Target, a scabin-related ADP-ribosyltransferase from Pseudomonadota (possibly one domain of it): MNLYRYAPNPVSWIDPWGLACEGDGAGKPSGKPGFVFRGDGRSPDVVFSEGFQPLGKNTDLYNYALKNEPSIFVSTSKSPTAAREFAEMQGGGYVYTIKGQPGGIDVNAVLGSKSPFPHELEIAVPGGIHPSSIMGARQVDPNGSFIGPFIKNPVYVGN

Starting design, a 64-residue minibinder: QKYFYPKGYDTFPEIPENALKFKTLEEAKKFMDNFREERKKRRKENGESEEDEDFLDLVRRLAQ

Computed backbone of the complex, before any changes:
């Protein structure tokens, strides 16, 4: 019986913006945020298993920042306050704490005065976020308050 | 005909019919400015820090 090889998911594991060396004048990956945060209505049971996957294949950062159309990007924020407010907008949910993503793009730095929502403090992550990058979650009730304990992700790999 | 969505709402695989959406960028910005200002005011009235400082301290401790 022959062994079957693992078939990688090339879209999910490829960092298209890892081509930042090609785009030196267009934008630079954020190499150094300690943590980034994402407000999301999905529970840790789903997110710790699946991570955050992009919804499309469009690479246009400005259009994504402006209209949030399906793209290669997954949004995070440098501000846990912004992330908590985004979870509140979804009717409650969680703030996910995510270790800094080497290919993450500081939207305000790249778009400058064209950034449409600069208070989001957005770090756009091309290709999605692997479960091992997610340190944990904290629940946010429908009124925007953190509730309950920090829920650790057992598959998190710290630095 | 085109809509502008705040990022926190577009994290679902599908956008609900009653999702927050705006016909113009100006409307979306106004909504977000008002939302942030109302939340900032509420946090101040409750004696909370402007930037979830206690939460950040927790994250730093867990990261050690």
């Amino acid at each position: 019986m022959n062994l079957y090889r693992y078939a990688p998911n090339p879209v999910s594991w490829i960092d298209p913006w890892g081509l930042a060396c090609e785009g030196d004048g267009a934008g630079k990956p954020s190499g150094k945020p300690g943590f980034v945060f994402r407000g999301d209505g999905r529970s840790p049971d789903v997110v710790f298993s699946e991570g955050f996957q992009p919804l499309g294949k469009n690479t246009d950062l400005y259009n994504y920042a402006l209209k949030n159309e399906p793209s290669i990007f997954v949004s995070t924020s440098k501000s846990p306050t912004a992330a908590r407010e985004f979870a509140e907008m979804q009717g409650g949910g969680y703030v996910y704490t995510i270790k800094g993503q080497p290919g993450g793009i500081d939207v305000n730095a790249v778009l400058g005065s064209k950034s449409p929502f600069p208070h989001e403090l957005e770090i756009a992550v091309p290709g999605g976020i692997h479960p091992s990058s997610i340190m944990g979650a904290r629940q946010v009730d429908p009124n925007g308050s953190f509730i309950g304990p920090f829920i650790k992700n057992p598959v998190y790999v710290g630095n | 005909q085109k809509y502008f969505y705040p990022k926190g709402y577009d994290t679902f695989p599908e956008i609900p019919e009653n999702a927050l959406k705006f016909k113009t960028l100006e409307e979306a910005k106004k909504f977000m400015d008002n939302f942030r200002e109302e939340r900032k005011k509420r946090r101040k009235e409750n004696g909370e820090s402007e930037e979830d400082e206690d939460f950040l301290d927790l994250v730093r401790r867990l990261a050690q």

The binder began with three contact regions. Its N-terminal loop reached into a polar area around target Y64, N68, Q90, E120 and E122. Helix 1 lay across target F117, M89 and the acidic pair E85 and E88. Helix 2 covered a hydrophobic patch including target F35, F37, P80, M135 and F150.

All structures and binding outcomes here are predictions, with no measured affinities behind them. Each design was built on the current lead, the best one up to that point, and compared with it.

## Design 1: R39Q

With R39Q in place, the binder was predicted to underperform the current lead, the starting design. In helix 1, R39 had packed against target E85 and E88 and formed a salt bridge with E88. Glutamine kept only a hydrogen bond to E88, suggesting that this acidic surface favored a positive charge. The change was dropped.

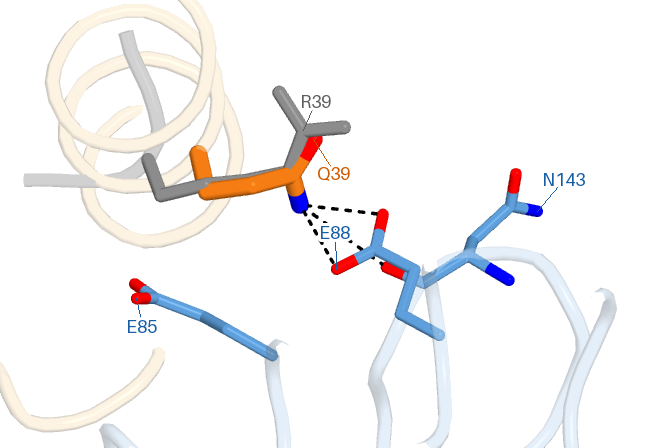
R39Q near target E85 and E88, with the old side chain in gray, the new one in orange and target residues in blue. In every panel, a dashed line is a polar contact in that particular model; a bond that most other predictions lack is treated as absent in the text.

## Design 2: L56A

L56A hurt predicted binding and was discarded. This helix 2 leucine had rested on target F37 and P80, whereas alanine contacted target W17 and L19 instead. A methyl group was probably too small to cover the original hydrophobic spot.

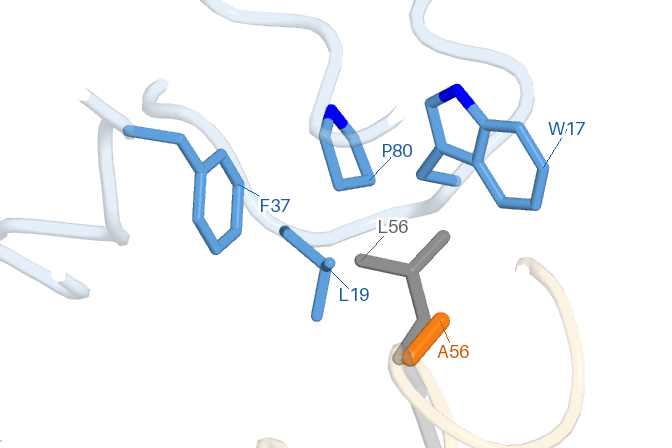
L56A with target W17, L19, F37 and P80.

## Design 3: F12S+A28H

As a result of F12S+A28H, predicted affinity increased, and this design became the current lead. In the N-terminal loop, F12 had packed on target Q90, while serine only grazed target R42 and L55. In helix 1, histidine lay against target F117, as alanine had.

The loop's contacts also shifted. Binder K7 gained a salt bridge with target E120, and the backbone of binder G8 swapped its hydrogen bond from target Q90 to R38. Either change could have been responsible for the improvement.

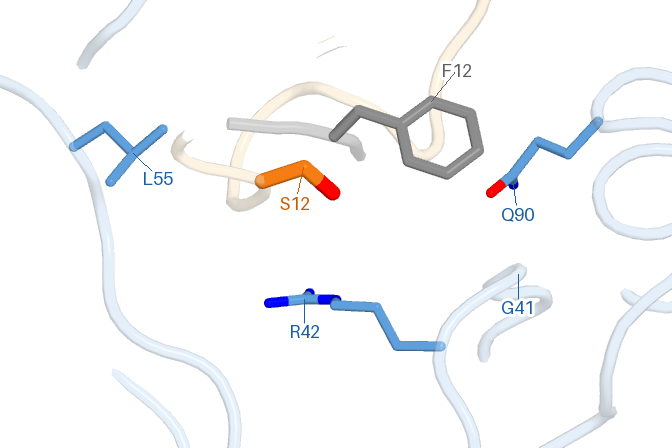
F12S with target G41, R42, L55 and Q90.

## Design 4: E51Q+L58W

E51Q+L58W yielded a binder expected to grip the target far less firmly than the current lead, and it was set aside. Loop residue E51 had only brushed target S79, P80 and T81, while L58 in helix 2 had packed on target F150. The new complex could not be modelled reliably, so crowding by the bulky tryptophan remained only a guess.

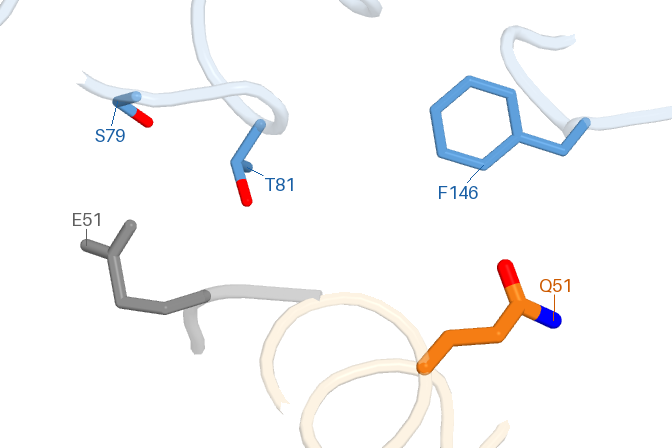
E51Q near target S79, T81 and F146, with the variant laid onto the earlier design's pose.

## Design 5: Y5R+E51P

Introducing Y5R+E51P decreased predicted affinity, so neither change was kept. The backbone of binder Y5 had hydrogen-bonded to target N68, whereas arginine only packed against it. Binder K2 also lost a salt bridge with target E69. Proline at 51 stayed at the fringe of the interface, though it may have constrained its loop.

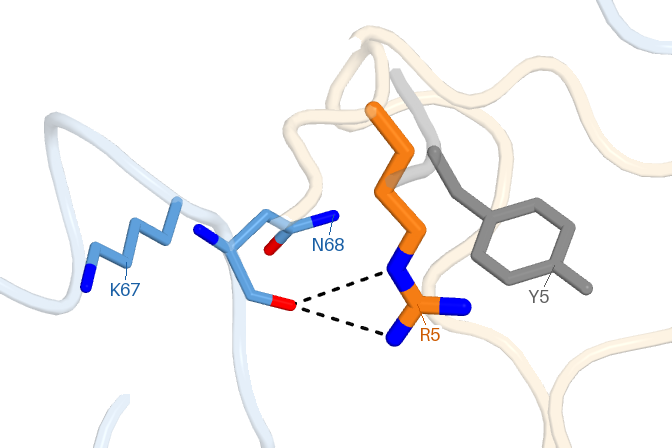
Y5R beside target K67 and N68.

## Design 6: P6S+R43K

With P6S+R43K in place, the binder appeared to fall far behind the current lead in predicted binding, and both were dropped. Loop residue P6 had packed on target M89; serine instead made a backbone hydrogen bond to target N68. In helix 1, R43 had touched target T81 and formed a salt bridge with E85. Lysine hydrogen-bonded to target S145 and the N143 backbone instead, so keeping the charge did not keep the partner. Losing either the salt bridge or proline's rigidity could have mattered.

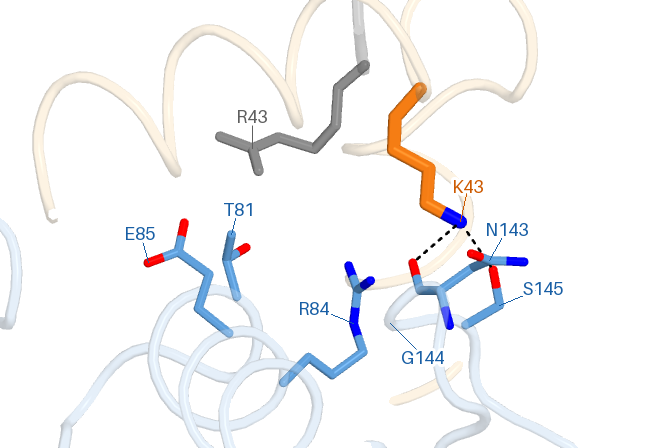
R43K with target T81, R84, E85, N143 and S145.

## Design 7: D10I+F31L

D10I+F31L hurt modelled binding badly and was not carried forward. Loop residue D10 had formed a salt bridge with target R38 and hydrogen bonds to Y64 and the S75 backbone. Isoleucine, whose side chain can do neither, packed on target L55. In helix 1, leucine lost the contact F31 had made with target M89. Both losses were plausible causes.

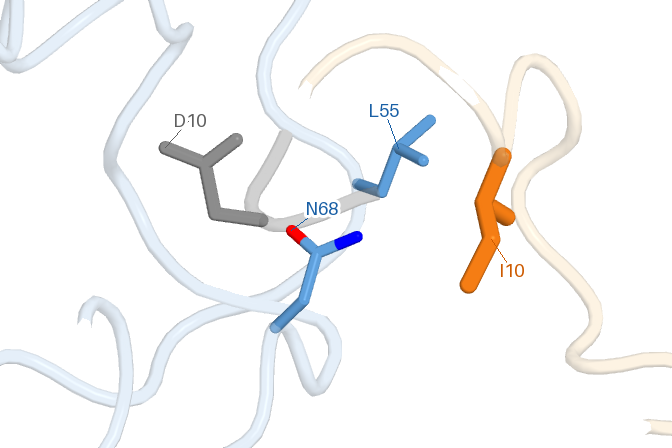
D10I near target L55 and N68, with the old binder laid onto the new pose.

## Design 8: S12D+D52E

After S12D+D52E, predicted affinity roughly held, and the current lead stayed. Aspartate at 12 packed against target R42, which serine had only grazed. In the loop before helix 2, the longer E52 kept a hydrogen bond to target T81 and packed on P80, but lost D52's salt bridge with target R84. The effects may have cancelled, or both may have been small.

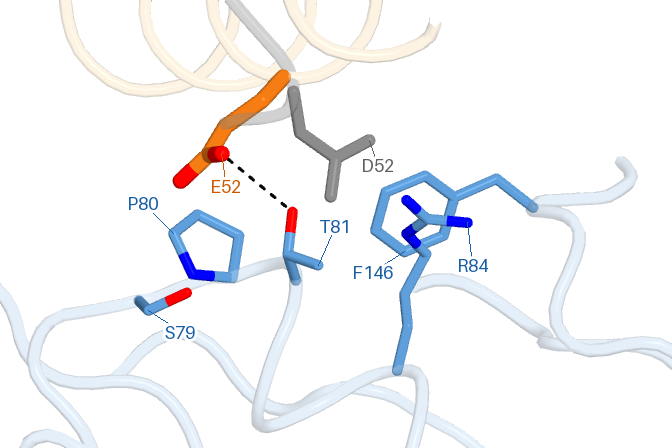
D52E with target P80, T81, R84 and F146.

## Design 9: D10Q

D10Q yielded a binder predicted to hold the target much more loosely, and it was discarded. Glutamine lost aspartate's bonds to target R38, Y64 and S75 and made only glancing contacts. Binder G8 also lost its backbone hydrogen bond to target R38. Polarity alone seemed insufficient here, pointing to a need for negative charge.

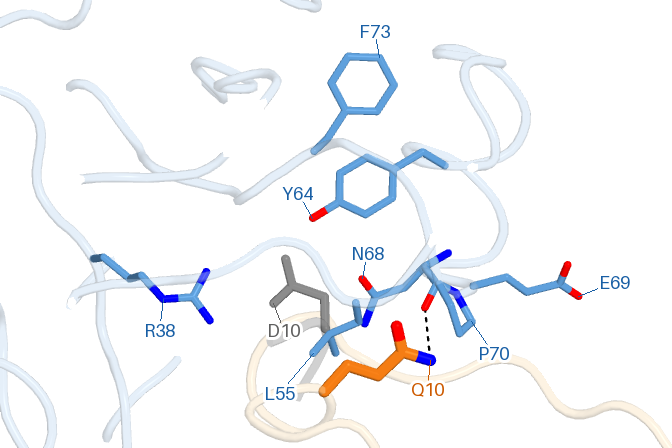
D10Q with target R38, L55, Y64, N68, E69 and P70.

## Design 10: Y9L+D10E

Introducing Y9L+D10E sharply decreased expected affinity, and the current lead stood. Leucine packed on target Q90, as the loop's tyrosine had. Glutamate kept the salt bridge with target R38, but lay against target L55 without the hydrogen bonds to Y64 and S75. This design alone could not show which change had disturbed the loop.

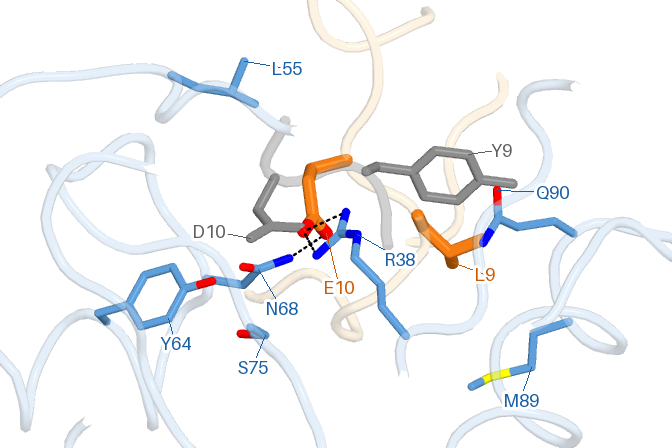
Y9L+D10E with target R38, L55, Y64, S75 and Q90.

## Design 11: D10E+K21R

With D10E+K21R in place, the binder was predicted to outbind the current lead, and replaced it. This time glutamate kept aspartate's interactions with target R38, Y64 and S75. Loop position 21 had no lasting target contact as either lysine or arginine. The contacts did not explain the gain, but glutamate was evidently tolerated, casting suspicion on Y9L in design 10.

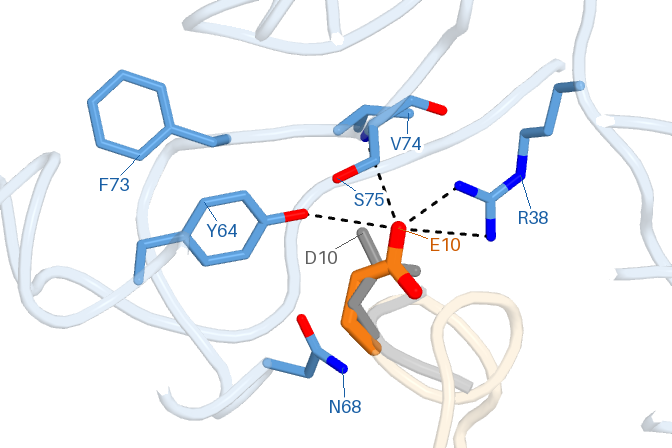
D10E with target R38, Y64, N68 and S75.

## Design 12: E10F

E10F greatly weakened predicted binding and was dropped. Phenylalanine gave up the bonds to target R38, Y64 and S75, and merely skimmed target R38, L55 and N68. Binder Y5 and K7 also lost hydrogen bonds to target N68. As with isoleucine and glutamine, an uncharged side chain seemed unable to anchor the loop here.

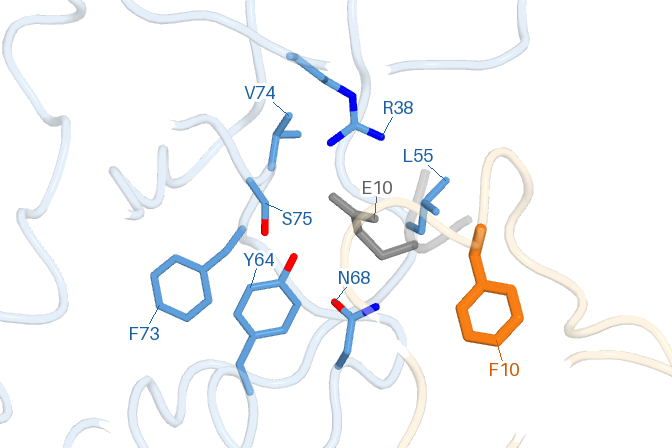
E10F with target R38, L55, Y64, N68 and S75.

## Design 13: F4Q+F35L

As a result of F4Q+F35L, computed affinity fell steeply, and neither was kept. Binder F4 had lain against target K67, and binder F35 in helix 1 against target E85, E88 and M89. Both rings probably supplied useful packing, but no trustworthy binding arrangement emerged to show which mattered more.

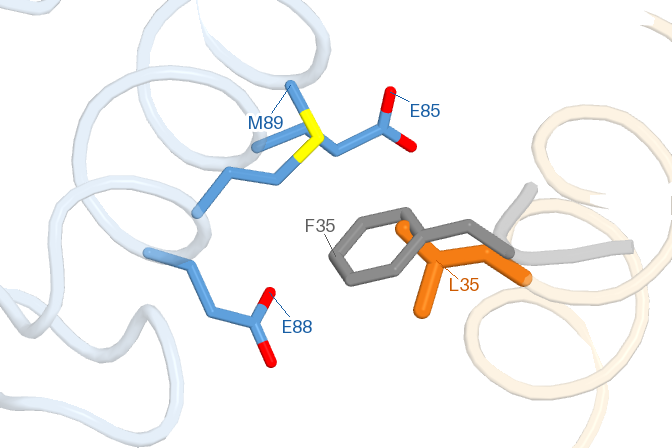
F35L with target E85, E88 and M89.

## Design 14: Y9H

Y9H yielded a binder expected to grip far less firmly than the current lead, and it was set aside. Histidine still packed on target Q90, so the direct contact did not explain the drop. Nearby, binder K7 lost its hydrogen bond to target N68 and its packing on E120. Together with design 10, this suggested that tyrosine's larger ring helped position the loop.

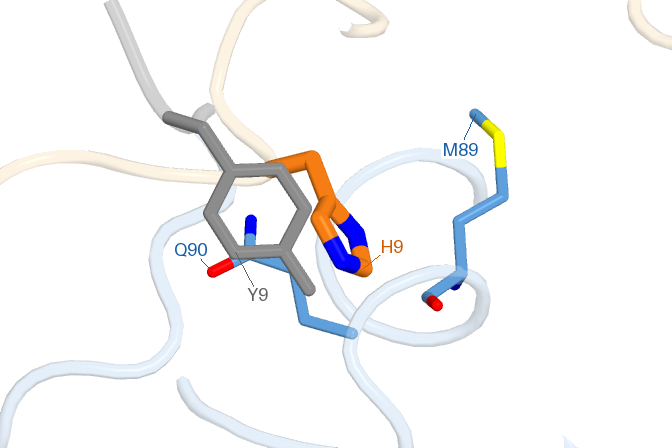
Y9H beside target M89 and Q90.

## Design 15: P13D+D33S

Introducing P13D+D33S lowered predicted affinity, and both were discarded. Loop position 13 hardly reached the target before or after, and position 33 in helix 1 made no stable contact with it. Binder K7 lost its packing on target E120, but the contacts otherwise explained little. Removing proline may have loosened the loop.

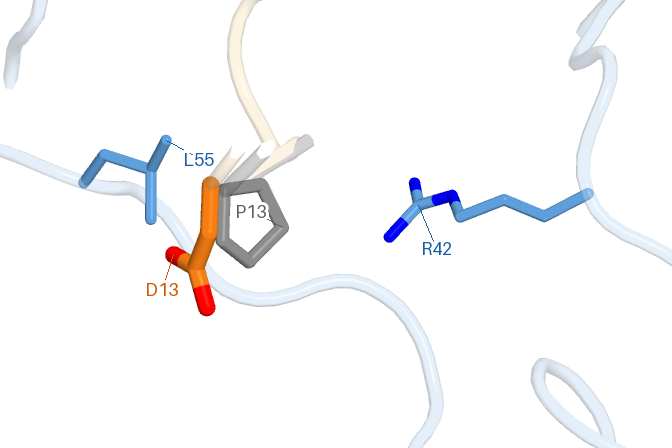
P13D near target R42 and L55.

## Design 16: S12Y

With S12Y in place, the binder was predicted to outbind the current lead and took over from it. Where serine had made only passing contact, tyrosine packed on target R42 and hydrogen-bonded to target D40, Q90 and the G41 backbone. It seemed to combine the reach that serine and aspartate lacked with the hydroxyl missing from phenylalanine.

Binder E10 meanwhile lost its bonds to target R38 and S75, kept its hydrogen bond to Y64, and gained packing on target N68, E69 and P70. Its salt bridge therefore appeared dispensable in this setting.

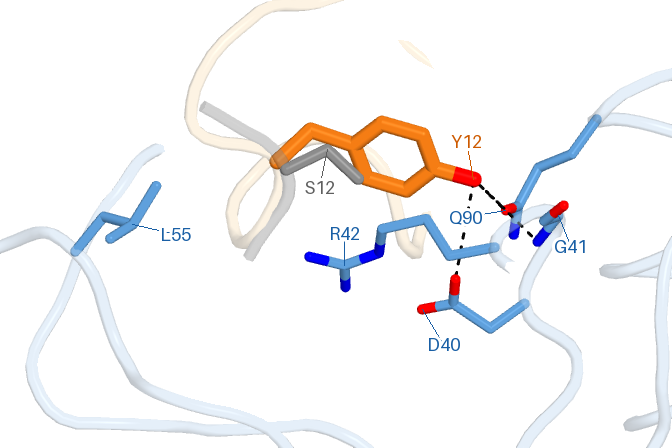
S12Y with target D40, G41, R42, L55 and Q90.

## The final design

Design 16 was the best overall, carrying D10E+F12Y+K21R+A28H relative to the start. Its modelled interface was confident, and it was predicted to bind far better than the starting design.

Final sequence: QKYFYPKGYETYPEIPENALRFKTLEEHKKFMDNFREERKKRRKENGESEEDEDFLDLVRRLAQ

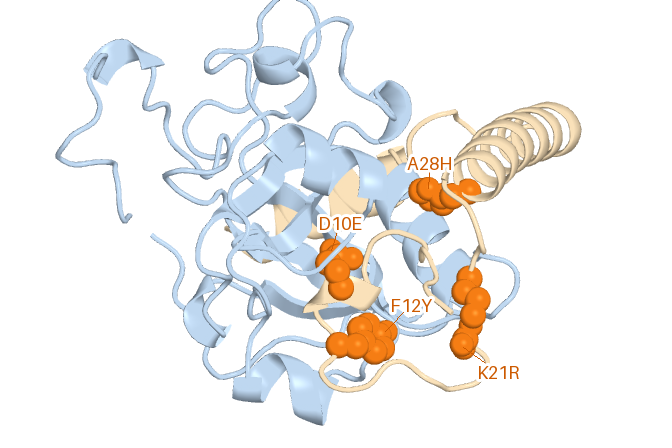
The final complex, with the target in pale blue, the binder in pale orange and side chains that differ from the start as orange spheres.

## What the target wants

In the binder's N-terminal loop, the predictions favored tyrosine at 9 against target Q90, an acid at 10 near target Y64 and R38, and tyrosine at 12 bonding to target D40, G41 and Q90. Binder K7, never varied, paired with target E120 and E122.

Along helix 1, they favored arginine at 39 facing target E88. Paired changes gave weaker support for R43 facing target E85, and for phenylalanines at 31 and 35 over target M89. The separate contributions of binder H28 and R21 remained unknown.

At the far end, binder D52 bonded to target T81 and R84, and helix 2 presented hydrophobic side chains. Leucine was favored over alanine at 56, against target F37 and P80. Binder F55 and V59 packed broadly on the same patch but were never varied.

The predictions argued against uncharged residues at binder positions 10 and 39, replacing Y9 and shrinking L56. More tentatively, they disfavored tryptophan at 58 and removing the prolines at 6 and 13.